The binder covered a helical surface of a four-helix bundle copper-binding protein from Halobacillus, together with a strand near the end of the target chain. The surface mixed tyrosines and aliphatic side chains with charged groups, while the strand offered backbone for hydrogen bonding.

Target sequence, possibly one domain of the full protein: MANKSKDILLKKSNLLKECGDAYRYAVEVISKDSPTAEVICRSSAEICQNCAEECVDLESASSSKDPTYDMCLEYASLCEELLNYVHVTDKVKIEKTM

Starting nanobody (VHH), numbered sequentially rather than by an antibody scheme: QVKLQQSGGGLVQPGGSLRLSCAASESVSSLSAMGWYRQAPGNQRELVATILADGLLVYADSVKGRFTISRDNAKNTVYLQMNNLEPGDTAVYYCNLRVPKGRGDYEDYWGQGTQVTVSS

Computed backbone of the complex, before any changes:
Amino acid sequence: MANKSKDILLKKSNLLKECGDAYRYAVEVISKDSPTAEVICRSSAEICQNCAEECVDLESASSSKDPTYDMCLEYASLCEELLNYVHVTDKVKIEKTM
Amino acid sequence: QVKLQQSGGGLVQPGGSLRLSCAASESVSSLSAMGWYRQAPGNQRELVATILADGLLVYADSVKGRFTISRDNAKNTVYLQMNNLEPGDTAVYYCNLRVPKGRGDYEDYWGQGTQVTVSS
Repeated sequence: MANKSKDILLKKSNLLKECGDAYRYAVEVISKDSPTAEVICRSSAEICQNCAEECVDLESASSSKDPTYDMCLEYASLCEELLNYVHVTDKVKIEKTM
Repeated sequence: QVKLQQSGGGLVQPGGSLRLSCAASESVSSLSAMGWYRQAPGNQRELVATILADGLLVYADSVKGRFTISRDNAKNTVYLQMNNLEPGDTAVYYCNLRVPKGRGDYEDYWGQGTQVTVSS
């Protein structure tokens, strides 16, 4: 297949899915009050940041808005927010919706 | 610019219930958090409850089991059901919308505040 645009869109979709999975894993770990929660939340933020960087590499274009890149970075921010809650778990409770 | 309009609040006896609502003036990102903070006189504003992306709930320990946060995405509205209210819950309650901007940054929007008073 010579259609690079379709291939790039698929790769970006997979990168975004990886960010979501990393976030959900971090949530699972923090909701269990695990002693490894800090390391895992920090690692998940790094995964999301790396996924955002991969989106840039796939574009090769200069300064276009990229919704996938933006969402990967937003997931990284979400993982960092969880990391902040790890540092105050004696004052908050985290749970999933129904 | 997003605006948050709060409703609800008031005076209630200990053991009573109140429901707070907060509507955003426009659609917000599915990754945004919406929630409630409160501030009593002489204290810093503190988290009460918030809904994070993918429907994750965070409650302050002091309200867990008594308060329930919920969100209606179609109406861009967040609700706080407050049951078994205690005098220590007396505060001005603020709706918050937190929009992730990437690289650890956020943009916070605040509602106008509503007084909740729990008194005999």

All structures and binding effects described here were predicted by computation, not measured in experiments. Each variant was made from the working design, the best one up to that point, and compared with it.

## Leu52 in CDR2

L52S had a strongly negative predicted effect and was discarded. Binder Leu52 had packed against target Tyr85, but the serine variant could not be placed on the target reliably. New contacts therefore could not be read, though losing a hydrophobic partner for the aromatic ring was a plausible cause.

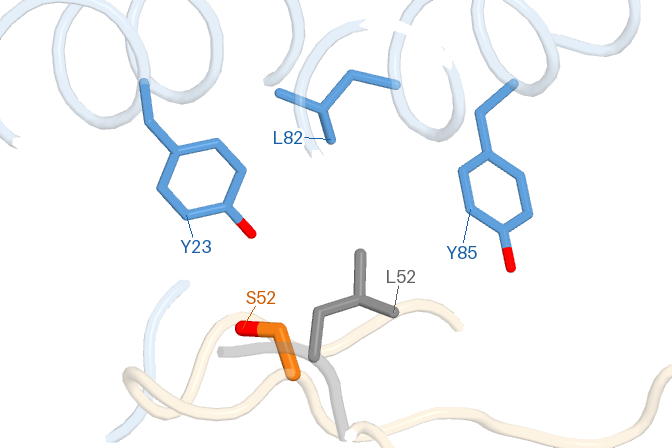
L52S laid onto the earlier design's pose near target Tyr23, Leu82 and Tyr85, with the old side chain gray, the new one orange and target residues blue. Here and below, any dashes link polar atoms that lie close in one sampled model; the text goes by what most predictions agree on, which may be fewer bonds.

## Leu31 in CDR1

L31I ranked lower and was not kept. Isoleucine touched the same target residues as leucine (Met71, Glu74, Tyr75 and Leu78), while binder Val58 lost contact with target Ile94. The local contacts did not explain the result, although branching closer to the backbone may have worsened the fit.

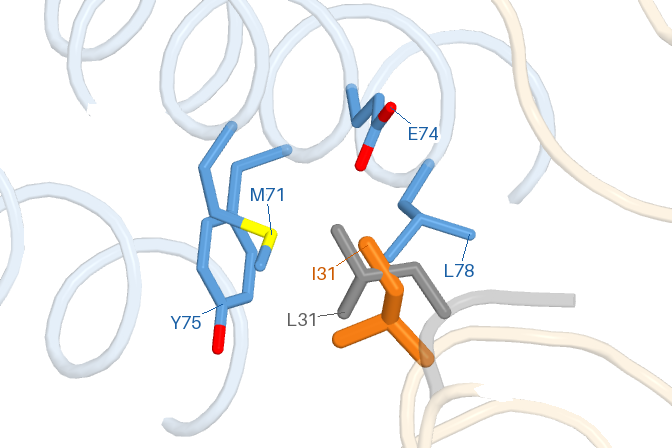
L31I beside target Met71, Glu74, Tyr75 and Leu78.

## Arg103 and Tyr106 in CDR3

R103Y/Y106A was computed to be favorable and became the working design. Binder Tyr103 kept the arginine's packing on target Leu73, and added a hydrogen bond to Tyr69 and a backbone hydrogen bond to Ser77. Binder Ala106 only grazed target Glu81, whereas the former tyrosine had packed on Ser77 and Glu81 and bonded to the Ser77 backbone. Binder Val58 also lost target Ile94. A ring with a hydroxyl seemed suited to the mixed surface near position 103, but neither replacement was tested alone.

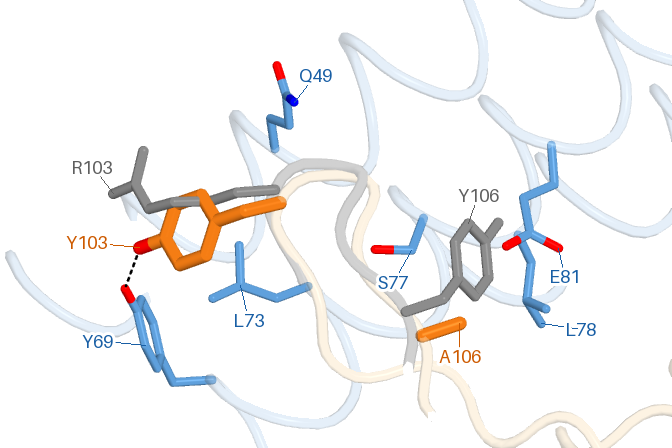
R103Y/Y106A with target Gln49, Tyr69, Leu73, Ser77, Leu78 and Glu81.

## Ala53 in CDR2

A53P ranked higher and was carried forward. Proline preserved alanine's packing and backbone hydrogen bond with target Tyr23, and also reached Leu78. Elsewhere, binder Leu56 gained packing on target Ile30, Val58 regained Ile94, and Asp61 formed a salt bridge with Lys93. The proline ring probably supplied nonpolar surface while steadying the loop.

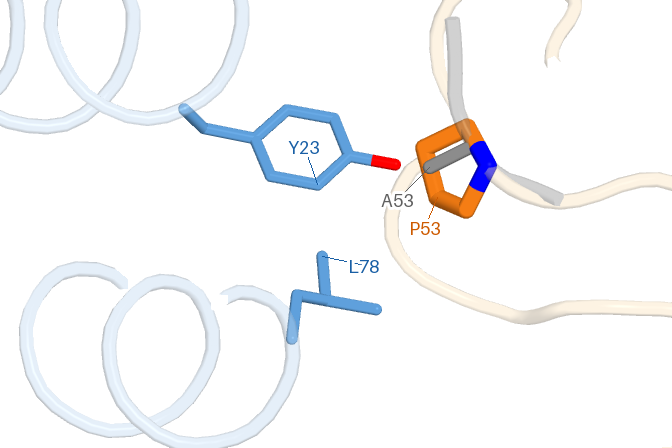
A53P beside target Tyr23 and Leu78.

## Leu56 in CDR2

L56M was expected to be a much weaker binder and was dropped. Leucine had packed against target Val27, Ile30 and Ile94, linking a helix to the strand, but methionine retained only Val27. A branched side chain apparently filled this hydrophobic site better than a flexible, linear one.

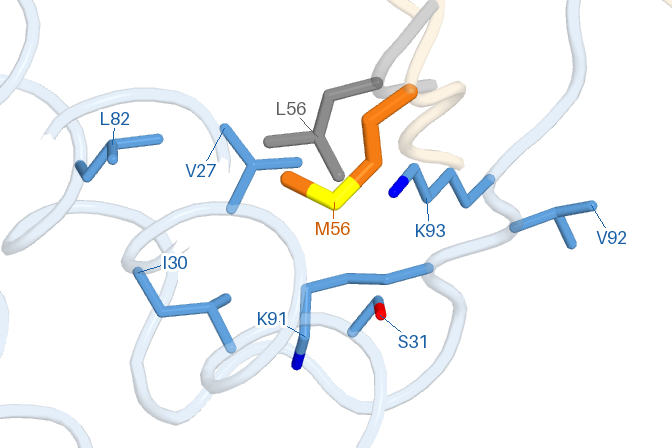
L56M among target Val27, Ile30, Ser31, Leu82, Lys91, Val92 and Lys93.

## Gly104 in CDR3

G104R was computed to be unfavorable, so glycine stayed. Its backbone had hydrogen-bonded to target Ser77 and Glu80. Arginine kept the first bond and exchanged the second for packing and a salt bridge with Glu80. Binder Tyr103 gained contacts with target Gln49 and Ala76, while Leu56 lost Ile30. These additions did not pay off, perhaps because the loop relied on glycine's conformational freedom.

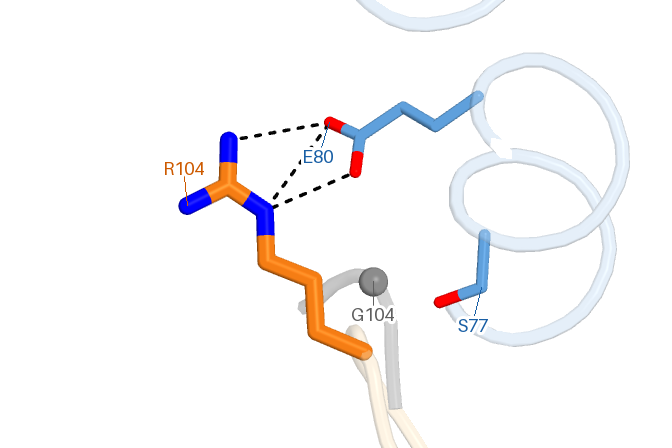
G104R beside target Ser77 and Glu80.

## Arg98 in CDR3

For R98D the predicted effect was sharply negative, and arginine was retained. Binder Arg98 had formed a salt bridge with target Glu81, and the aspartate variant yielded no dependable binding arrangement. Reversing the charge likely turned attraction into repulsion.

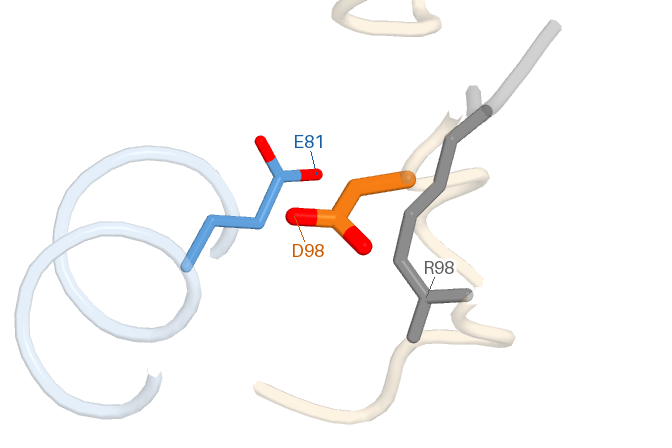
R98D near target Glu81.

## Pro100 in CDR3

P100W ranked about level with the working design and was not adopted. Proline had packed on target Glu74 and Leu78, whereas tryptophan lay against Ser77, Leu78 and Glu81. Binder Leu31 also lost target Glu74. The large ring appeared to trade one set of contacts for another.

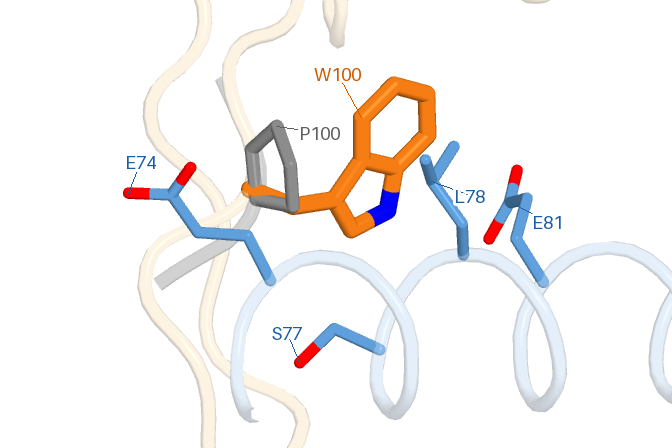
P100W with target Glu74, Ser77, Leu78 and Glu81.

## Leu57 in CDR2

The predicted effect of L57Y was negative, and it was set aside. Tyrosine kept the backbone pairing and packing with target Glu95 but lost leucine's contact with Thr97. Binder Arg98 gained packing on target Glu81, while Leu31 lost Glu74 and Leu56 lost Ile30. The ring may have sat less neatly along the strand.

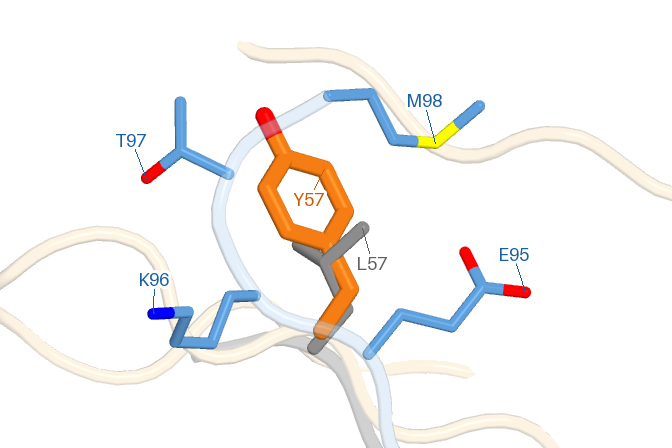
L57Y alongside target Glu95, Lys96, Thr97 and Met98.

## Leu31 and Leu52 together

L31V/L52Q ranked far lower and was rejected. The shorter binder Val31 kept target Glu74, Tyr75 and Leu78 but no longer reached Met71. Binder Gln52 hydrogen-bonded to target Tyr85 instead of packing on it, and Asp61 lost its salt bridge with Lys93. The loss could not be assigned to either replacement, but it agreed with the earlier preference for leucine at both positions.

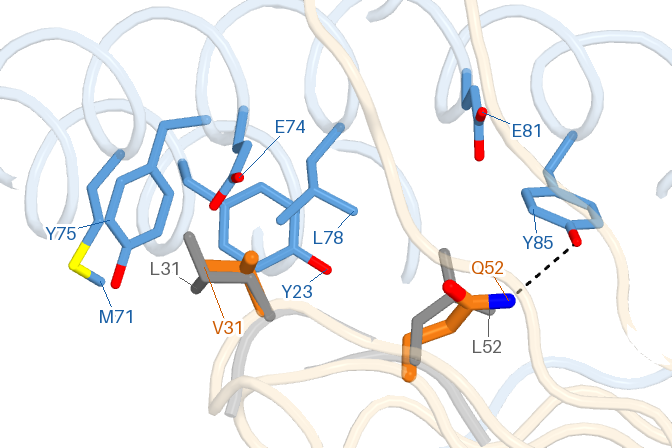
L31V/L52Q with target Tyr23, Met71, Glu74, Tyr75, Leu78, Glu81 and Tyr85.

## Pro100 revisited

P100Y was expected to be a stronger binder and became the working design. In place of proline's contacts with target Glu74 and Leu78, tyrosine packed on Ser77, Leu78 and Glu81 and hydrogen-bonded to Glu81. Tryptophan had covered the same residues without that bond or any gain, suggesting that a well-placed hydroxyl mattered more than ring size.

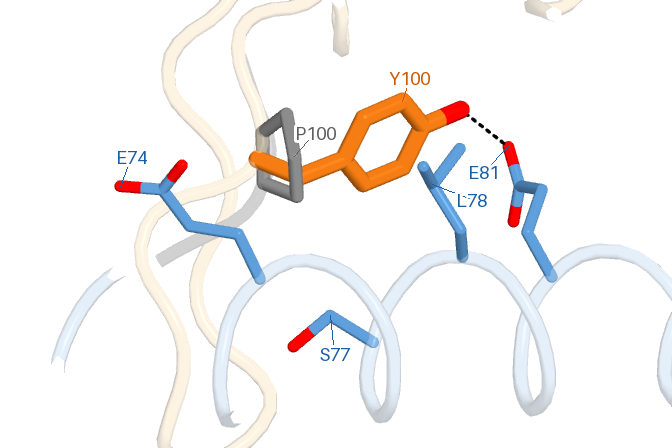
P100Y with target Glu74, Ser77, Leu78 and Glu81.

## Lys101 in CDR3

K101R left the ranking essentially unchanged and was not kept. Lysine had no persistent contact with the target, and arginine merely brushed Ser77. Exchanging positive side chains at the edge of the interface seemed to matter little.

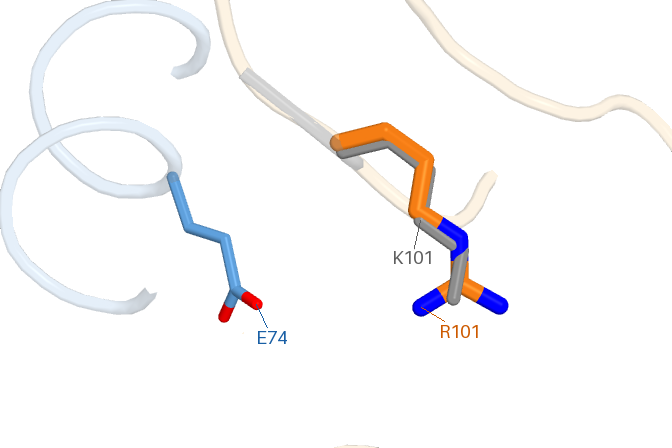
K101R near target Glu74.

## Ala106 in CDR3

A106K was computed to be roughly neutral, so alanine remained. Alanine had no stable contact in the working design, while lysine formed a salt bridge with target Glu81. That carboxylate already had binder Arg98 and Tyr100 as partners, so another may have added little.

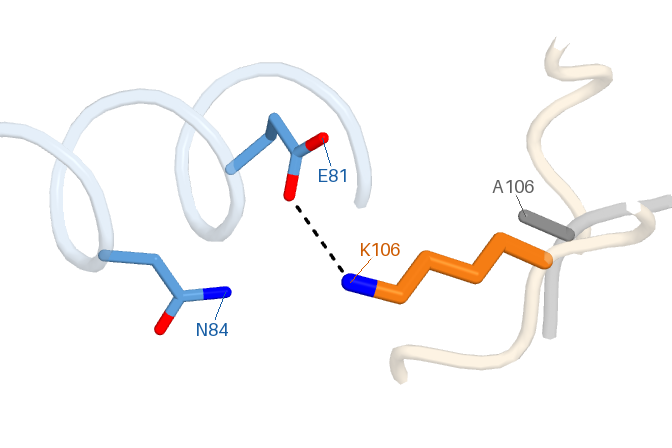
A106K near target Glu81 and Asn84.

## Asp105 in CDR3

D105G made no appreciable difference to the ranking and was not taken up. Aspartate and glycine both only skimmed target Ser77, suggesting that this side chain contributed little to the interface.

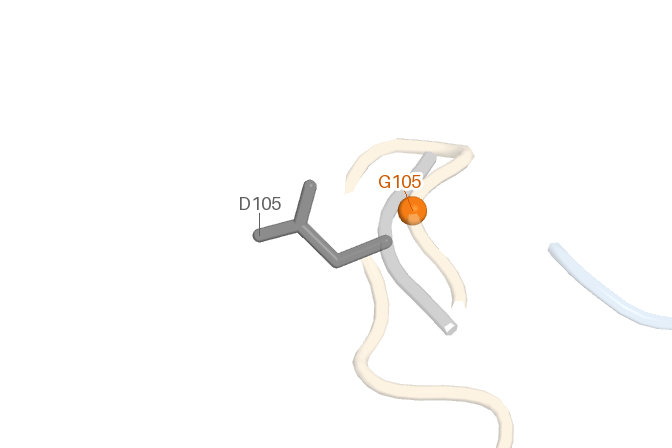
Close-up of D105G, with no target residue near enough to be drawn.

## Gly55 and Lys101 together

The predicted effect of G55E/K101R was about neutral, and neither replacement was kept. Binder Glu55 preserved glycine's backbone pairing with target Thr97, with its side chain supplying a hydrogen bond in place of a second backbone one. Binder Arg101 again only brushed target Ser77. Since K101R alone had been neutral, position 55 seemed to tolerate glutamate with the pairing intact.

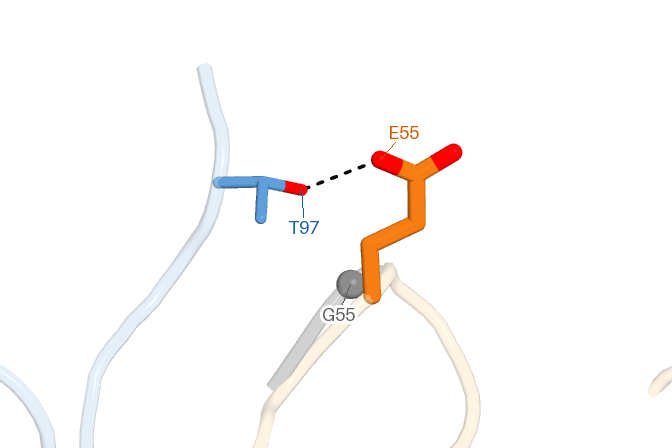
G55E beside target Thr97.

## Glu107 in CDR3

E107I ranked much the same as the working design and was left out. Neither residue made lasting contact with the target, so the added hydrophobic surface had no evident partner there.

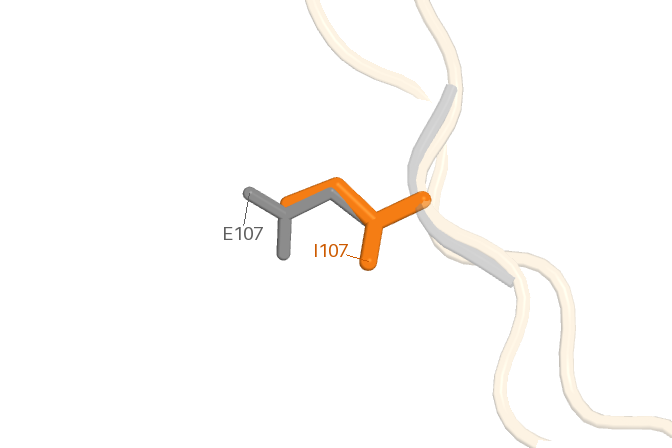
Close-up of E107I, with no target residue close enough to appear.

## Pro53 in CDR2

P53S was computed to be highly unfavorable, and proline stayed. Serine lost both the packing and the backbone hydrogen bond with target Tyr23, and hardly reached Leu78. Binder Leu56 also lost target Ile30, and Gly102 lost its backbone hydrogen bond to Ser77. Alanine and proline had both held Tyr23, so the site appeared to prefer a compact nonpolar residue.

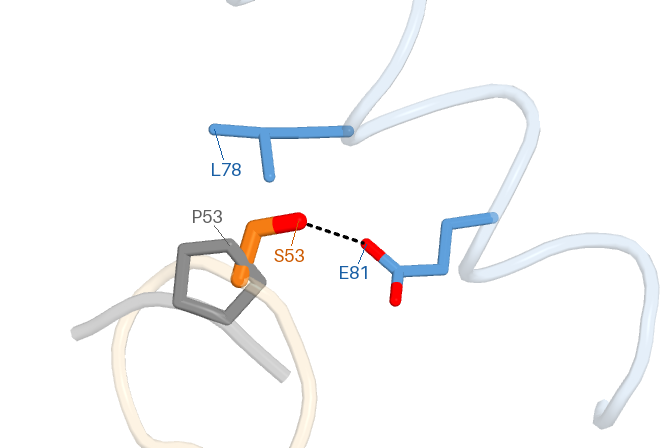
P53S near target Leu78 and Glu81, with the old binder laid onto the new pose.

## Val58 in CDR2

V58F had a large negative predicted effect and was discarded. Valine had packed on target Tyr85, Val92 and Ile94, but phenylalanine kept only Tyr85. Binder Gly55 lost both hydrogen bonds to target Thr97, and Leu56 lost Ile30. The ring was probably too bulky and displaced CDR2 from the strand.

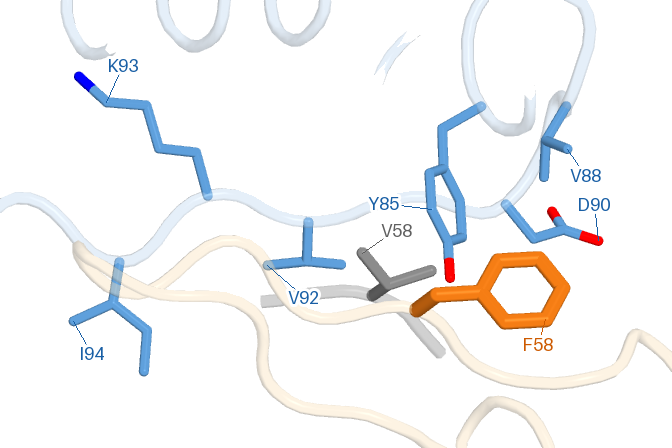
V58F among target Tyr85, Val88, Asp90, Val92, Lys93 and Ile94.

## The final design and the target's preferences

The best design carried A53P/P100Y/R103Y/Y106A. It ranked far higher than the starting nanobody, and its interface was predicted with confidence.

Final sequence: QVKLQQSGGGLVQPGGSLRLSCAASESVSSLSAMGWYRQAPGNQRELVATILPDGLLVYADSVKGRFTISRDNAKNTVYLQMNNLEPGDTAVYYCNLRVYKGYGDAEDYWGQGTQVTVSS

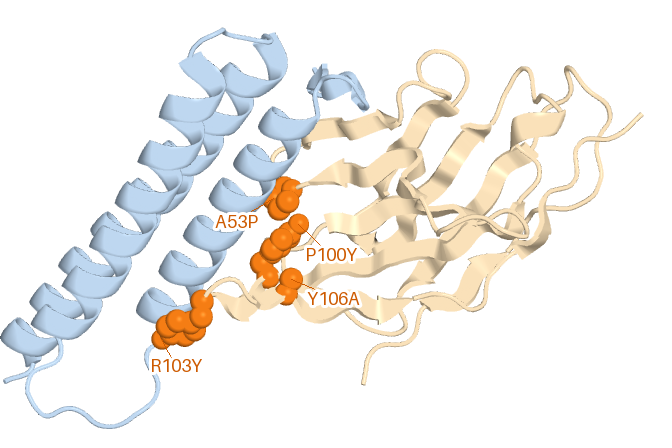
The final complex, with the target pale blue, the binder pale orange and side chains that differ from the start shown as orange spheres.

The predictions favored a CDR2 and adjoining framework that paired with the target backbone, through binder Gly55, Leu57, Tyr59 and Asp61 opposite target Thr97, Glu95, Lys93 and Lys91. Around this pairing they favored closely fitted nonpolar side chains: binder Leu52 on target Tyr85, Pro53 on Tyr23 and Leu78, Leu56 on Val27, Ile30 and Ile94, and Val58 on Tyr85, Val92 and Ile94. In CDR1, leucine was preferred at position 31, against target Tyr75 and Leu78.

In CDR3, the predictions favored a positive charge at position 98 and a hydrogen-bonding aromatic ring at 100, both facing target Glu81, with glycine at 104. Binder Tyr103, against target Tyr69 and Leu73, was supported only jointly with Ala106. The replacements tried at binder positions 55, 101, 105 and 107, and lysine at 106, offered no gain. The changes to avoid were polar side chains at 52 and 53, aromatic bulk at 57 and 58, a negative charge at 98, and even conservative substitutes for leucine at 31 and 56.